Reading an antibody interface on a response regulatory domain

An aspartate sits on a strand of the target, with a phenylalanine next door and helices and loops completing the site. The target is a response regulatory domain-containing protein from a Gammaproteobacteria bacterium, and the binder is an antibody Fv. Every structure and outcome here is computed, and none is measured.

Target: MLREHAQKTLLVIEKDAHTAYLLNYMLSREGFEVITSVSCDATHAMIQNMTPAQAVFLDVNFLKQHDCSIIHTIRSLNAWQGTPILLLAEQTEMDFVKSGLEAGATDFIIQPFNTAELLMQIERHTPQSRTA

Starting design: VH: EVQLVESGAEVKKPGSSVKVSCKASGGFSSSNIFSWVRQAPGQGLEWMGGIRPFFDIINYAQKFQGRVTITADRSTSTVYMELSGLRSEDTAVYYCARLLGIYVNGNDNLWGRGTLVTVSS VL: QSVLTQPPSASGTPGQRVTISCSGSSSNIGGYLVYWYQQLPGTAPKLLIYRNNYRPSGVPDRFSGSKSGTSASLAISGLRSEDEADYYCATNEGSPHHVVFGGGTKLTVL

The two are predicted to dock like this:
């Protein structure tokens, strides 16, 4: 059984208000429901009870926090196993990108980004099937 | 038109090593993960290990830890697998495969044609 | 011996529906996505099902996959003689970086 629009929700984990606003603006205009989270604790609480997002955008700054294991937490949730985790990073943060990928993140996007790049990454990592 | 082109068949003596190459005709992207999978005659598929070449992230199956070395050369878009201390039970077809679907899902699943390695005593 | 258990063989007649099981545990199928591969005689494996129940472009809709708990199943409806092949399930084992294949099922079309 295929559900139309069943996974159109995106989770944006970003503490910089400007970046979070920009991502929300760009992605909402493309028809996504965007849910933002600005802290590690809020994210941990939120994902326990929400329907799995179609994709997660995660600022690598959260990987710099010693007591924040967002990637591990998402991967421990069975319902979220297939959800791609896309790291947001600046060019100078490639060591954290590597660490995030080793921890189970899916791919990364280097800031600054544009709408086309965001959509390409979502489409590349979202399952597709032929329908009759 | 992307293809994985493996090196040719090899005959090896017990105790020696073999290094199989796998060239990705379309190059490497940052999301590509390549695996080595072997299949002994009449047997099933056995994952040996994998590499994400852009970041040099490498993982080995426990059974092969210490005997297998997986590397990549980004300038030639080639992945390598070297297996040491060869025994007759290592006689198998060795496939390279681009298995995007373990965490990074994709319709894009490519396998090489396989490289027969025969270990004769 | 694989931690993913498949029946070593299965059979059916043209037009029938056949299922192939893949039994694992919470450290593999229970926590990770399942993939199915078809291997025709003398050829490399081909991806048939990804992420439990999705088909790649070019795979007929008579192939379907499902997952429940620590088990997965491949179903082939409208069985055809060209479906005679070996079928393997695959998933992660214990970590998102390790892959395991099932032992394989030889499907015979009678």
């Amino acid at each position: 059984m295929l559900r139309e629009h069943a996974q159109k929700t995106l989770l944006v984990i970003e503490k910089d208000a400007h970046t979070a606003y920009l991502l929300n603006y760009m992605l909402s205009r493309e028809g996504f429901e965007v849910i933002t989270s600005v802290s590690c604790d809020a994210t941990h609480a939120m994902i326990q009870n929400m329907t799995p997002a179609q994709a997660v955008f995660l600022d690598v700054n959260f990987l710099k926090q010693h007591d924040c294991s967002i990637i591990h937490t998402i991967r421990s949730l069975n319902a979220w196993q297939g959800t791609p985790i896309l790291l947001l990073a600046e060019q100078t943060e490639m060591d954290f990108v590597k660490s995030g990928l080793e921890a189970g993140a899916t791919d990364f996007i280097i800031q600054p980004f544009n709408t086309a790049e965001l959509l390409m990454q979502i489409e590349r990592h979202t399952p597709q099937s032929r329908t009759a | 038109e992307v293809q994985l082109v493996e090196s040719g068949a090899e005959v090896k003596k017990p105790g020696s090593s073999v290094k199989v190459s796998c060239k990705a005709s379309g190059g490497f992207s940052s999301s590509n993960i390549f695996s080595w999978v072997r299949q002994a005659p009449g047997q099933g598929l056995e994952w040996m290990g994998g590499i994400r070449p852009f970041f040099d992230i490498i993982n080995y199956a426990q059974k092969f830890q210490g005997r297998v070395t997986i590397t990549a050369d980004r300038s030639t878009s080639t992945v390598y697998m070297e297996l040491s201390g060869l025994r007759s039970e290592d006689t198998a077809v060795y496939y390279c495969a681009r298995l995007l679907g373990i965490y990074v899902n994709g319709n894009d699943n490519l396998w090489g044609r396989g490289t027969l390695v025969t270990v004769s005593s | 011996q694989s931690v993913l258990t498949q029946p070593p063989s299965a059979s059916g007649t043209p037009g029938q529906r056949v299922t192939i099981s893949c039994s694992g545990s919470s450290s593999n199928i229970g926590g990770y996505l399942v993939y199915w591969y078809q291997q025709l005689p003398g050829t490399a494996p081909k991806l048939l099902i990804y992420r439990n129940n999705y088909r790649p472009s070019g795979v007929p809709d008579r192939f379907s996959g499902s997952k429940s708990g620590t088990s997965a199943s491949l179903a082939i409806s409208g069985l055809r003689s060209e479906d005679e092949a070996d079928y393997y399930c695959a998933t992660n084992e214990g970590s998102p970086h390790h892959v395991v294949f099932g032992g394989g099922t030889k499907l015979t079309v009678l």

H: and L: mark the binder's heavy and light chains, each numbered sequentially; unprefixed residues are the target's. Each candidate is built on and compared with the current lead, initially the starting design. Changes come in pairs, so individual explanations are inferences.

1. Problem: Would H:S29A with H:R52K hurt the binder's grip? Solution: Yes, predicted binding weakens greatly, with no reliable pose. H:Ser29 has no steady contact, but H:Arg52 in CDR-H2 lies against Leu101, hydrogen-bonds to the Thr106 backbone and salt-bridges Asp107. Lysine keeps the charge but may miss arginine's branched hydrogen bonding.

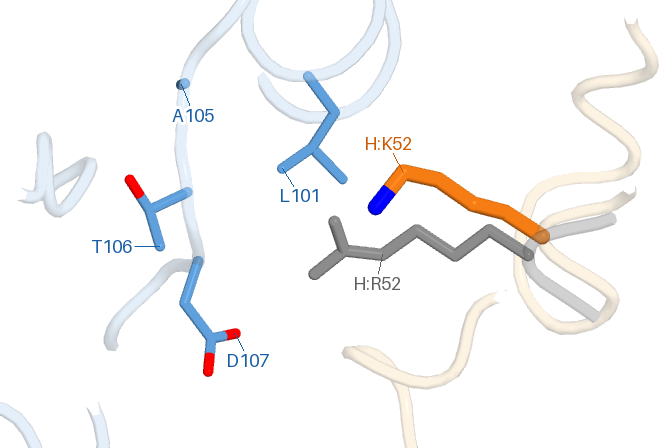
H:R52K near Leu101, Thr106 and Asp107, with the old side chain gray, the new one orange and target residues blue. In every panel, a dashed line is a polar contact in that particular model; the text goes by what most predictions agree on, which may be fewer bonds.

2. Problem: Could H:S31E with H:N107L give a tighter hold? Solution: No, the modelled hold is looser and the pose uncertain. H:Ser31 in CDR-H1 grazes Asp107 and Arg124, so glutamate may be crowded or repelled by the aspartate. H:Asn107 has no steady contact to lose.

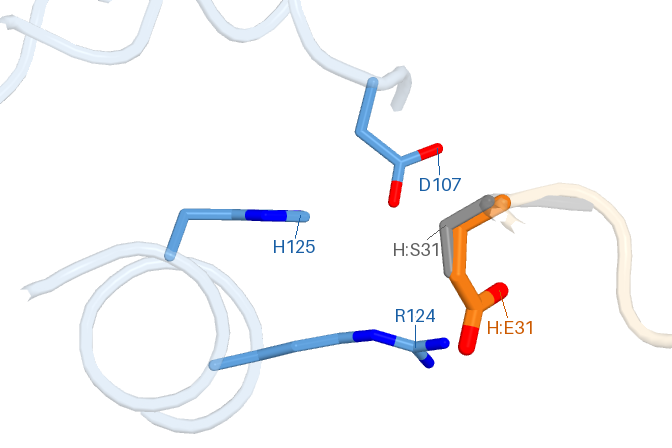
H:S31E overlaid on the earlier pose, beside Asp107, Arg124 and His125.

3. Problem: Is L:Y50A with L:R51D deleterious? Solution: Yes, by prediction. Framework L:Tyr50 rests on Pro127 and hydrogen-bonds to the Gln128 backbone; alanine does neither. In CDR-L2, L:Asp51 still meets Pro127 but lacks arginine's hydrogen bond to the Gly82 backbone.

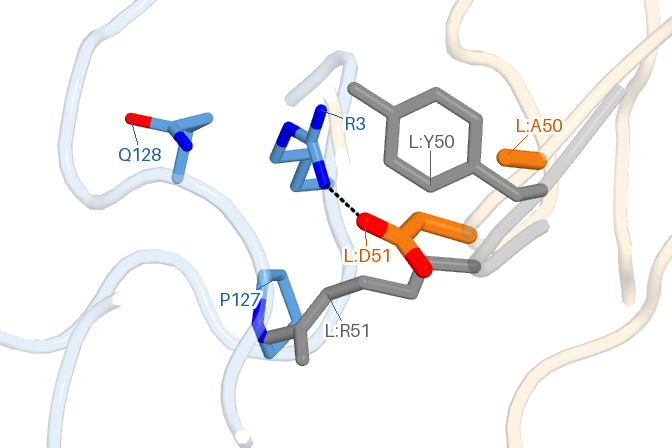
L:Y50A and L:R51D near Pro127 and Gln128, with the old binder overlaid on the new pose.

4. Problem: If the current lead acquires H:F55W and L:G31F, which way would binding move? Solution: Most likely far downward, and no convincing pose emerges. H:Phe55 in CDR-H2 nestles among Met94, Val97, Lys98, Leu101 and Phe108, a largely hydrophobic patch that tryptophan may overfill. Phenylalanine also adds bulk where L:Gly31 skims Asn78 and Gln81.

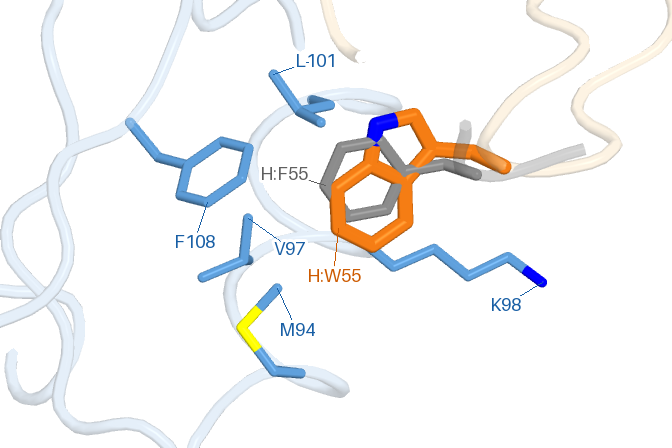
H:F55W among Met94, Val97, Lys98, Leu101 and Phe108.

5. Problem: Which direction does affinity move with H:S30D and H:N32D? Solution: Predicted affinity stays about level, and the current lead stands. In CDR-H1, H:Asp30 meets Phe108 as serine does, while H:Asp32 gains a salt bridge to Arg124. Other contacts appear, including a hydrogen bond from H:Ser31 to Asp107, but H:Arg52 loses its salt bridge, perhaps offsetting the gains.

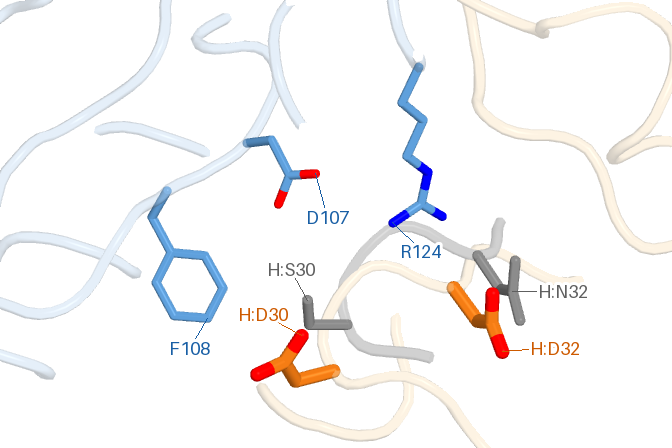
H:S30D and H:N32D beside Asp107, Phe108 and Arg124.

6. Problem: May I ask whether H:R52K with H:N105D reduces the hold? Solution: Yes, the predicted hold falls sharply, leaving no dependable pose. H:Asn105 in CDR-H3 only brushes Arg124. Lysine has now fared badly with different partners, which points toward the loss of H:Arg52.

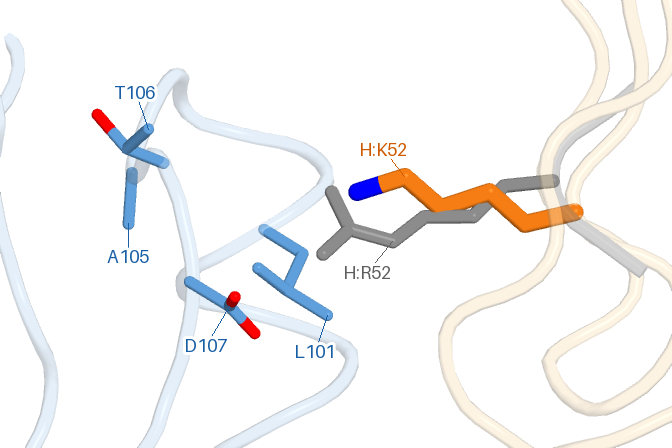
H:R52K beside Leu101, Ala105, Thr106 and Asp107.

7. Problem: Would H:R52Q with H:I57P hurt the grip? Solution: Yes, severely in the model, which cannot place the binder reliably. Glutamine offers Asp107 no positive charge. Proline may distort CDR-H2 where H:Ile57 leans on Lys98 and Glu102.

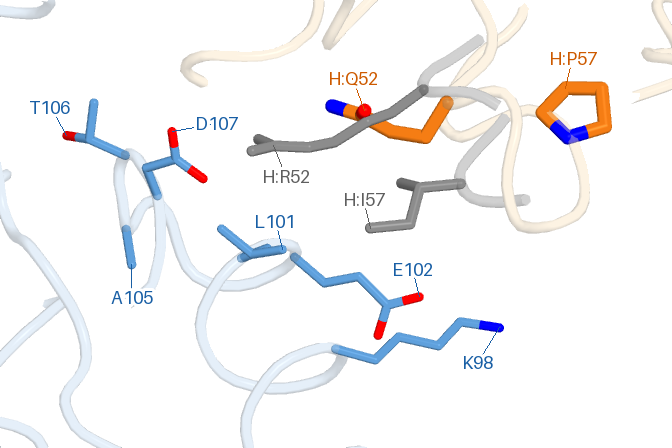
H:R52Q and H:I57P overlaid on the earlier pose, near Lys98, Glu102 and Asp107.

8. Problem: Could H:N105T with L:L33M tighten the hold? Solution: No, the computed hold stays similar, and neither change is kept. Threonine grazes Arg124 just as asparagine does. In CDR-L1, methionine gives up leucine's contact with Gln81 and Gly82, apparently at little cost.

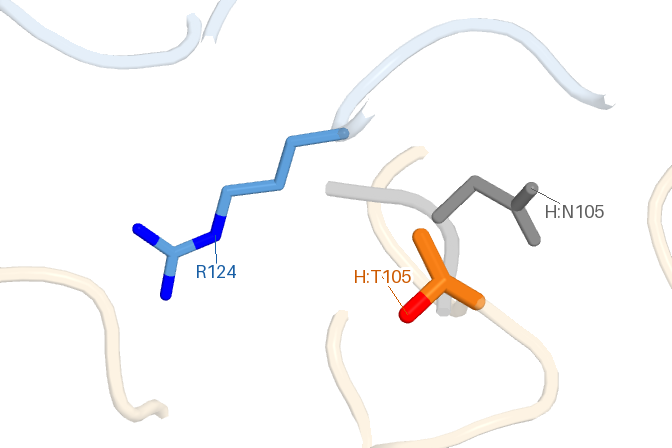
H:N105T near Arg124, with the old binder overlaid on the new pose.

9. Problem: Is H:N109Q with L:G31S deleterious? Solution: No, it is predicted to be advantageous, and this candidate becomes the current lead. Position H:109 in CDR-H3 has no steady contact either way, and L:Ser31, like glycine, only skims Asn78 and Gln81. H:Arg52 even loses its salt bridge, so the contacts leave the gain unexplained.

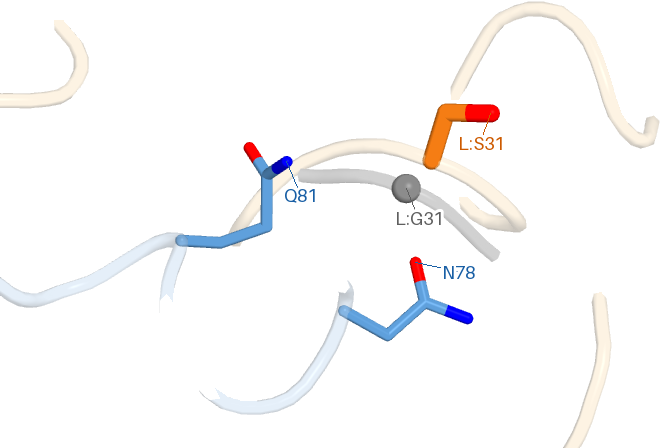
L:G31S beside Asn78 and Gln81.

10. Problem: Suppose the current lead acquires H:S31Y and L:Y54H; where would binding go? Solution: Downward, most likely. H:Ser31 now hydrogen-bonds to Arg124, and tyrosine trades that bond for contact with Asp107, Arg124 and His125. In CDR-L2, L:Tyr54 covers Pro127, Ser129 and Arg130, whereas the smaller histidine reaches only Pro127. Gains elsewhere, at Gln81 and Leu101, apparently fail to compensate.

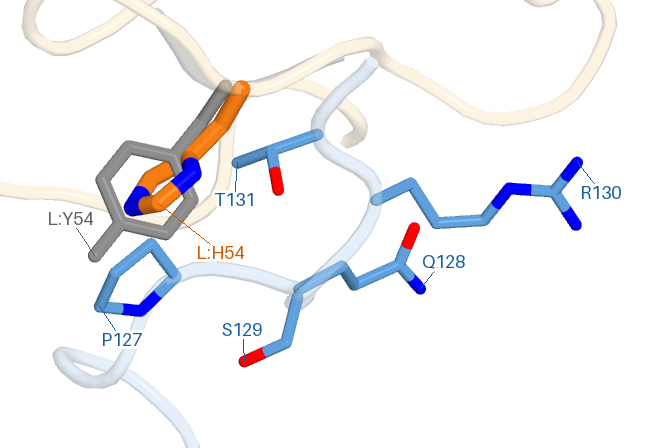
L:Y54H along the loop from Pro127 to Thr131.

11. Problem: Which way does affinity move with H:Y103F and L:H97Y? Solution: Upward in the prediction, and both changes join the current lead. H:Tyr103 in CDR-H3 has no steady contact, but phenylalanine settles against Thr106, perhaps more easily without a hydroxyl to bury. In CDR-L3, L:Tyr97 gives up histidine's hydrogen bond to the Glu102 backbone but lies across both Leu101 and Glu102. The H:Arg52 salt bridge also returns.

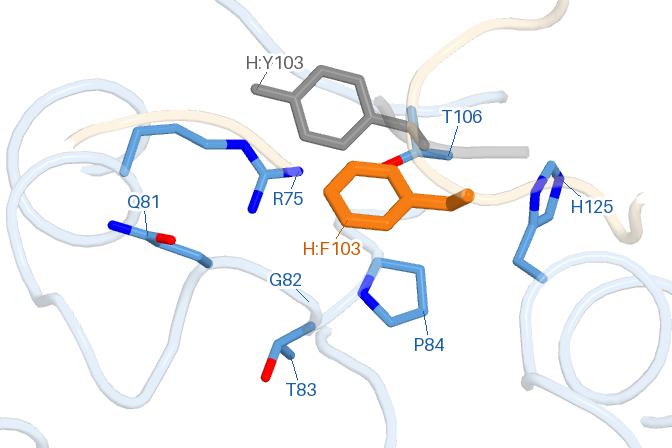
H:Y103F near Arg75, Gly82, Pro84 and Thr106.

12. Problem: Does H:I57Y with L:R55D reduce the hold? Solution: Yes, the expected hold is far weaker and the pose unresolved. H:Ile57 fits against Lys98, Leu101 and Glu102, where tyrosine may be too large. L:Arg55 in CDR-L2 touches the like-charged Arg130, so aspartate looks attractive, but any benefit is invisible in this pairing.

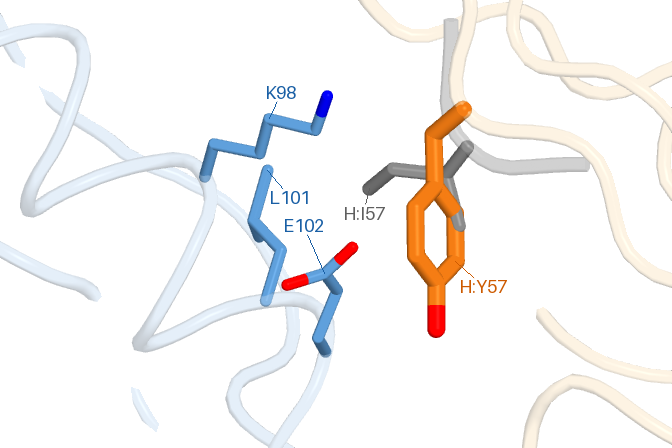
H:I57Y overlaid on the earlier pose, beside Lys98, Leu101 and Glu102.

13. Problem: Would H:S31T with H:F103S hurt the grip? Solution: Yes, modelled binding drops steeply, with no trustworthy pose. Serine removes the ring that meets Thr106. Threonine retains a hydroxyl at H:31, though its methyl may disturb the hydrogen bond to Arg124.

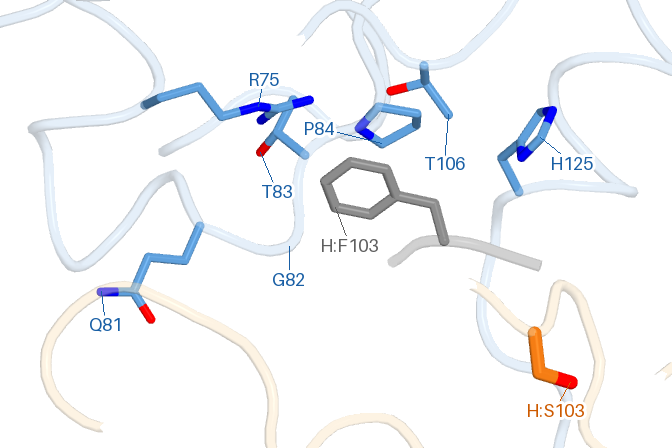
H:F103S overlaid on the earlier pose, near Gly82, Pro84 and Thr106.

14. Problem: Could H:R52I with H:V104N give a tighter hold? Solution: No, a much looser one is predicted, and the binder's placement is uncertain. Isoleucine could suit Leu101 but cannot pair with Asp107. H:Val104 in CDR-H3 has no steady contact, so suspicion again falls on removing arginine.

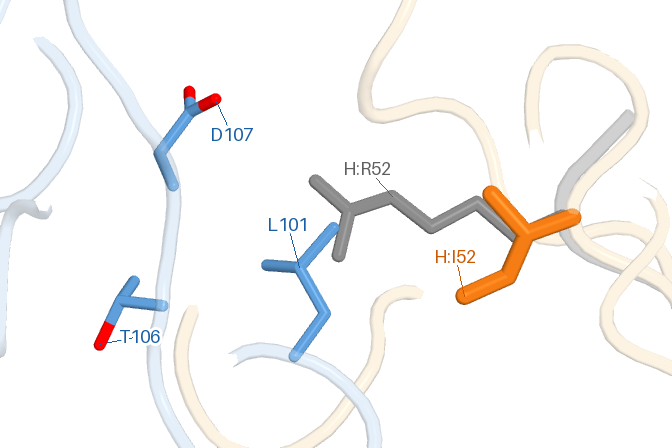
H:R52I beside Leu101, Thr106 and Asp107.

15. Problem: Is L:G30N with L:V99G deleterious? Solution: No, predicted binding improves, and the current lead takes both changes. L:Asn30 in CDR-L1 keeps glycine's backbone hydrogen bond to Gln81, and position L:99 in CDR-L3 still has no steady contact. Elsewhere H:Ile102 gains Gly104 and L:Leu33 gains Gly82, while H:Ile57 loses Leu101. The benefit may be indirect, through loop shape.

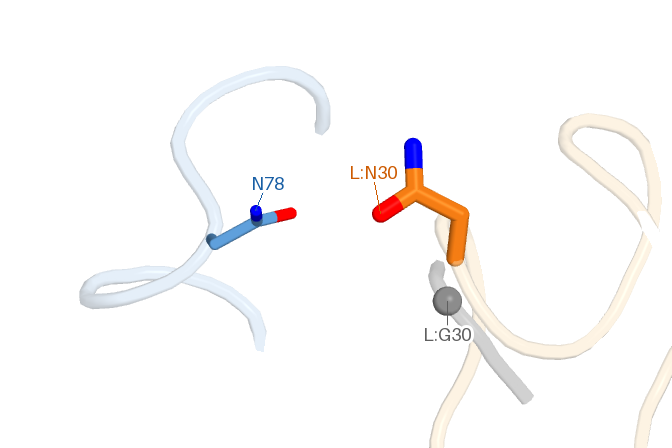
L:G30N near Asn78.

16. Problem: If the current lead acquires L:N53W and L:Y54D, which way would binding move? Solution: Most likely far downward. L:Tyr54 spans Pro127, Gln128 and Arg130, whereas aspartate scarcely reaches Pro127. L:Trp53 merely brushes Gln128, where asparagine brushes Arg130. The pose shifts, pulling H:Phe103 off Gly82 and L:Leu33 off Gln81 and Gly82. As with histidine, losing tyrosine's broad surface is a plausible cause.

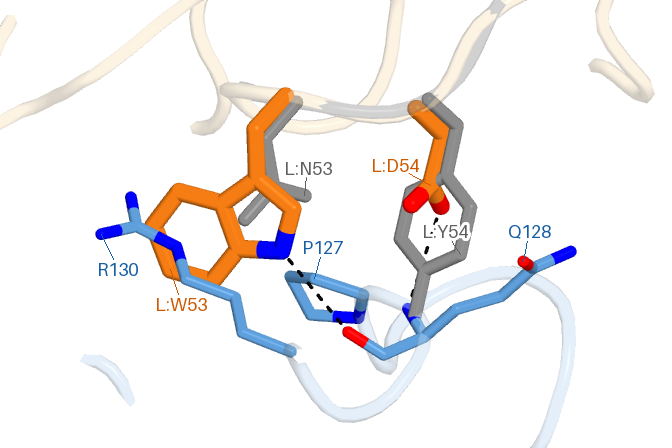
L:N53W and L:Y54D near Pro127, Gln128 and Arg130, with the old binder overlaid on the new pose.

Candidate 15 is the overall best, carrying H:Y103F, H:N109Q, L:G30N, L:G31S, L:H97Y and L:V99G. Its predicted binding is far better than the starting design's, and its interface is modelled with confidence.

Final design: VH: EVQLVESGAEVKKPGSSVKVSCKASGGFSSSNIFSWVRQAPGQGLEWMGGIRPFFDIINYAQKFQGRVTITADRSTSTVYMELSGLRSEDTAVYYCARLLGIFVNGNDQLWGRGTLVTVSS VL: QSVLTQPPSASGTPGQRVTISCSGSSSNINSYLVYWYQQLPGTAPKLLIYRNNYRPSGVPDRFSGSKSGTSASLAISGLRSEDEADYYCATNEGSPYHGVFGGGTKLTVL

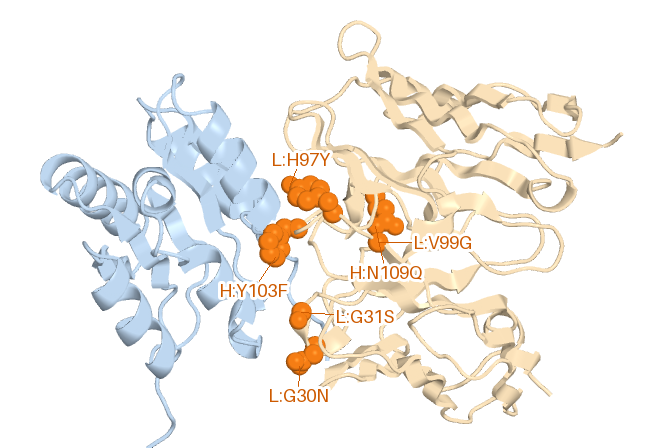
The final complex, with the target pale blue, the binder pale orange and side chains that differ from the start as orange spheres.

What does this target want? The predictions favor arginine at H:52, facing Leu101, Thr106 and Asp107. Every candidate replacing it fares far worse, although its salt bridge comes and goes and cannot be the whole reason. Nearby, they favor phenylalanine at H:55 in the hydrophobic patch, compact isoleucine at H:57, and a small serine at H:31, which ends up hydrogen-bonding to Asp107 and Arg124.

They also favor aromatic rings on other surfaces: H:Phe103, finally against Arg75, the Gln81–Pro84 stretch and Thr106; L:Tyr97 on Leu101 and Glu102; and L:Tyr50 and L:Tyr54 on the Pro127 loop. L:Arg51 supplies hydrogen bonds to the Gly82 and His125 backbones.

With the caution that no change is tested alone, the predictions argue against enlarging H:31, H:55 or H:57, putting proline at H:57, shrinking the rings at H:103, L:50 or L:54, and placing aspartate at L:51, L:54 or L:55.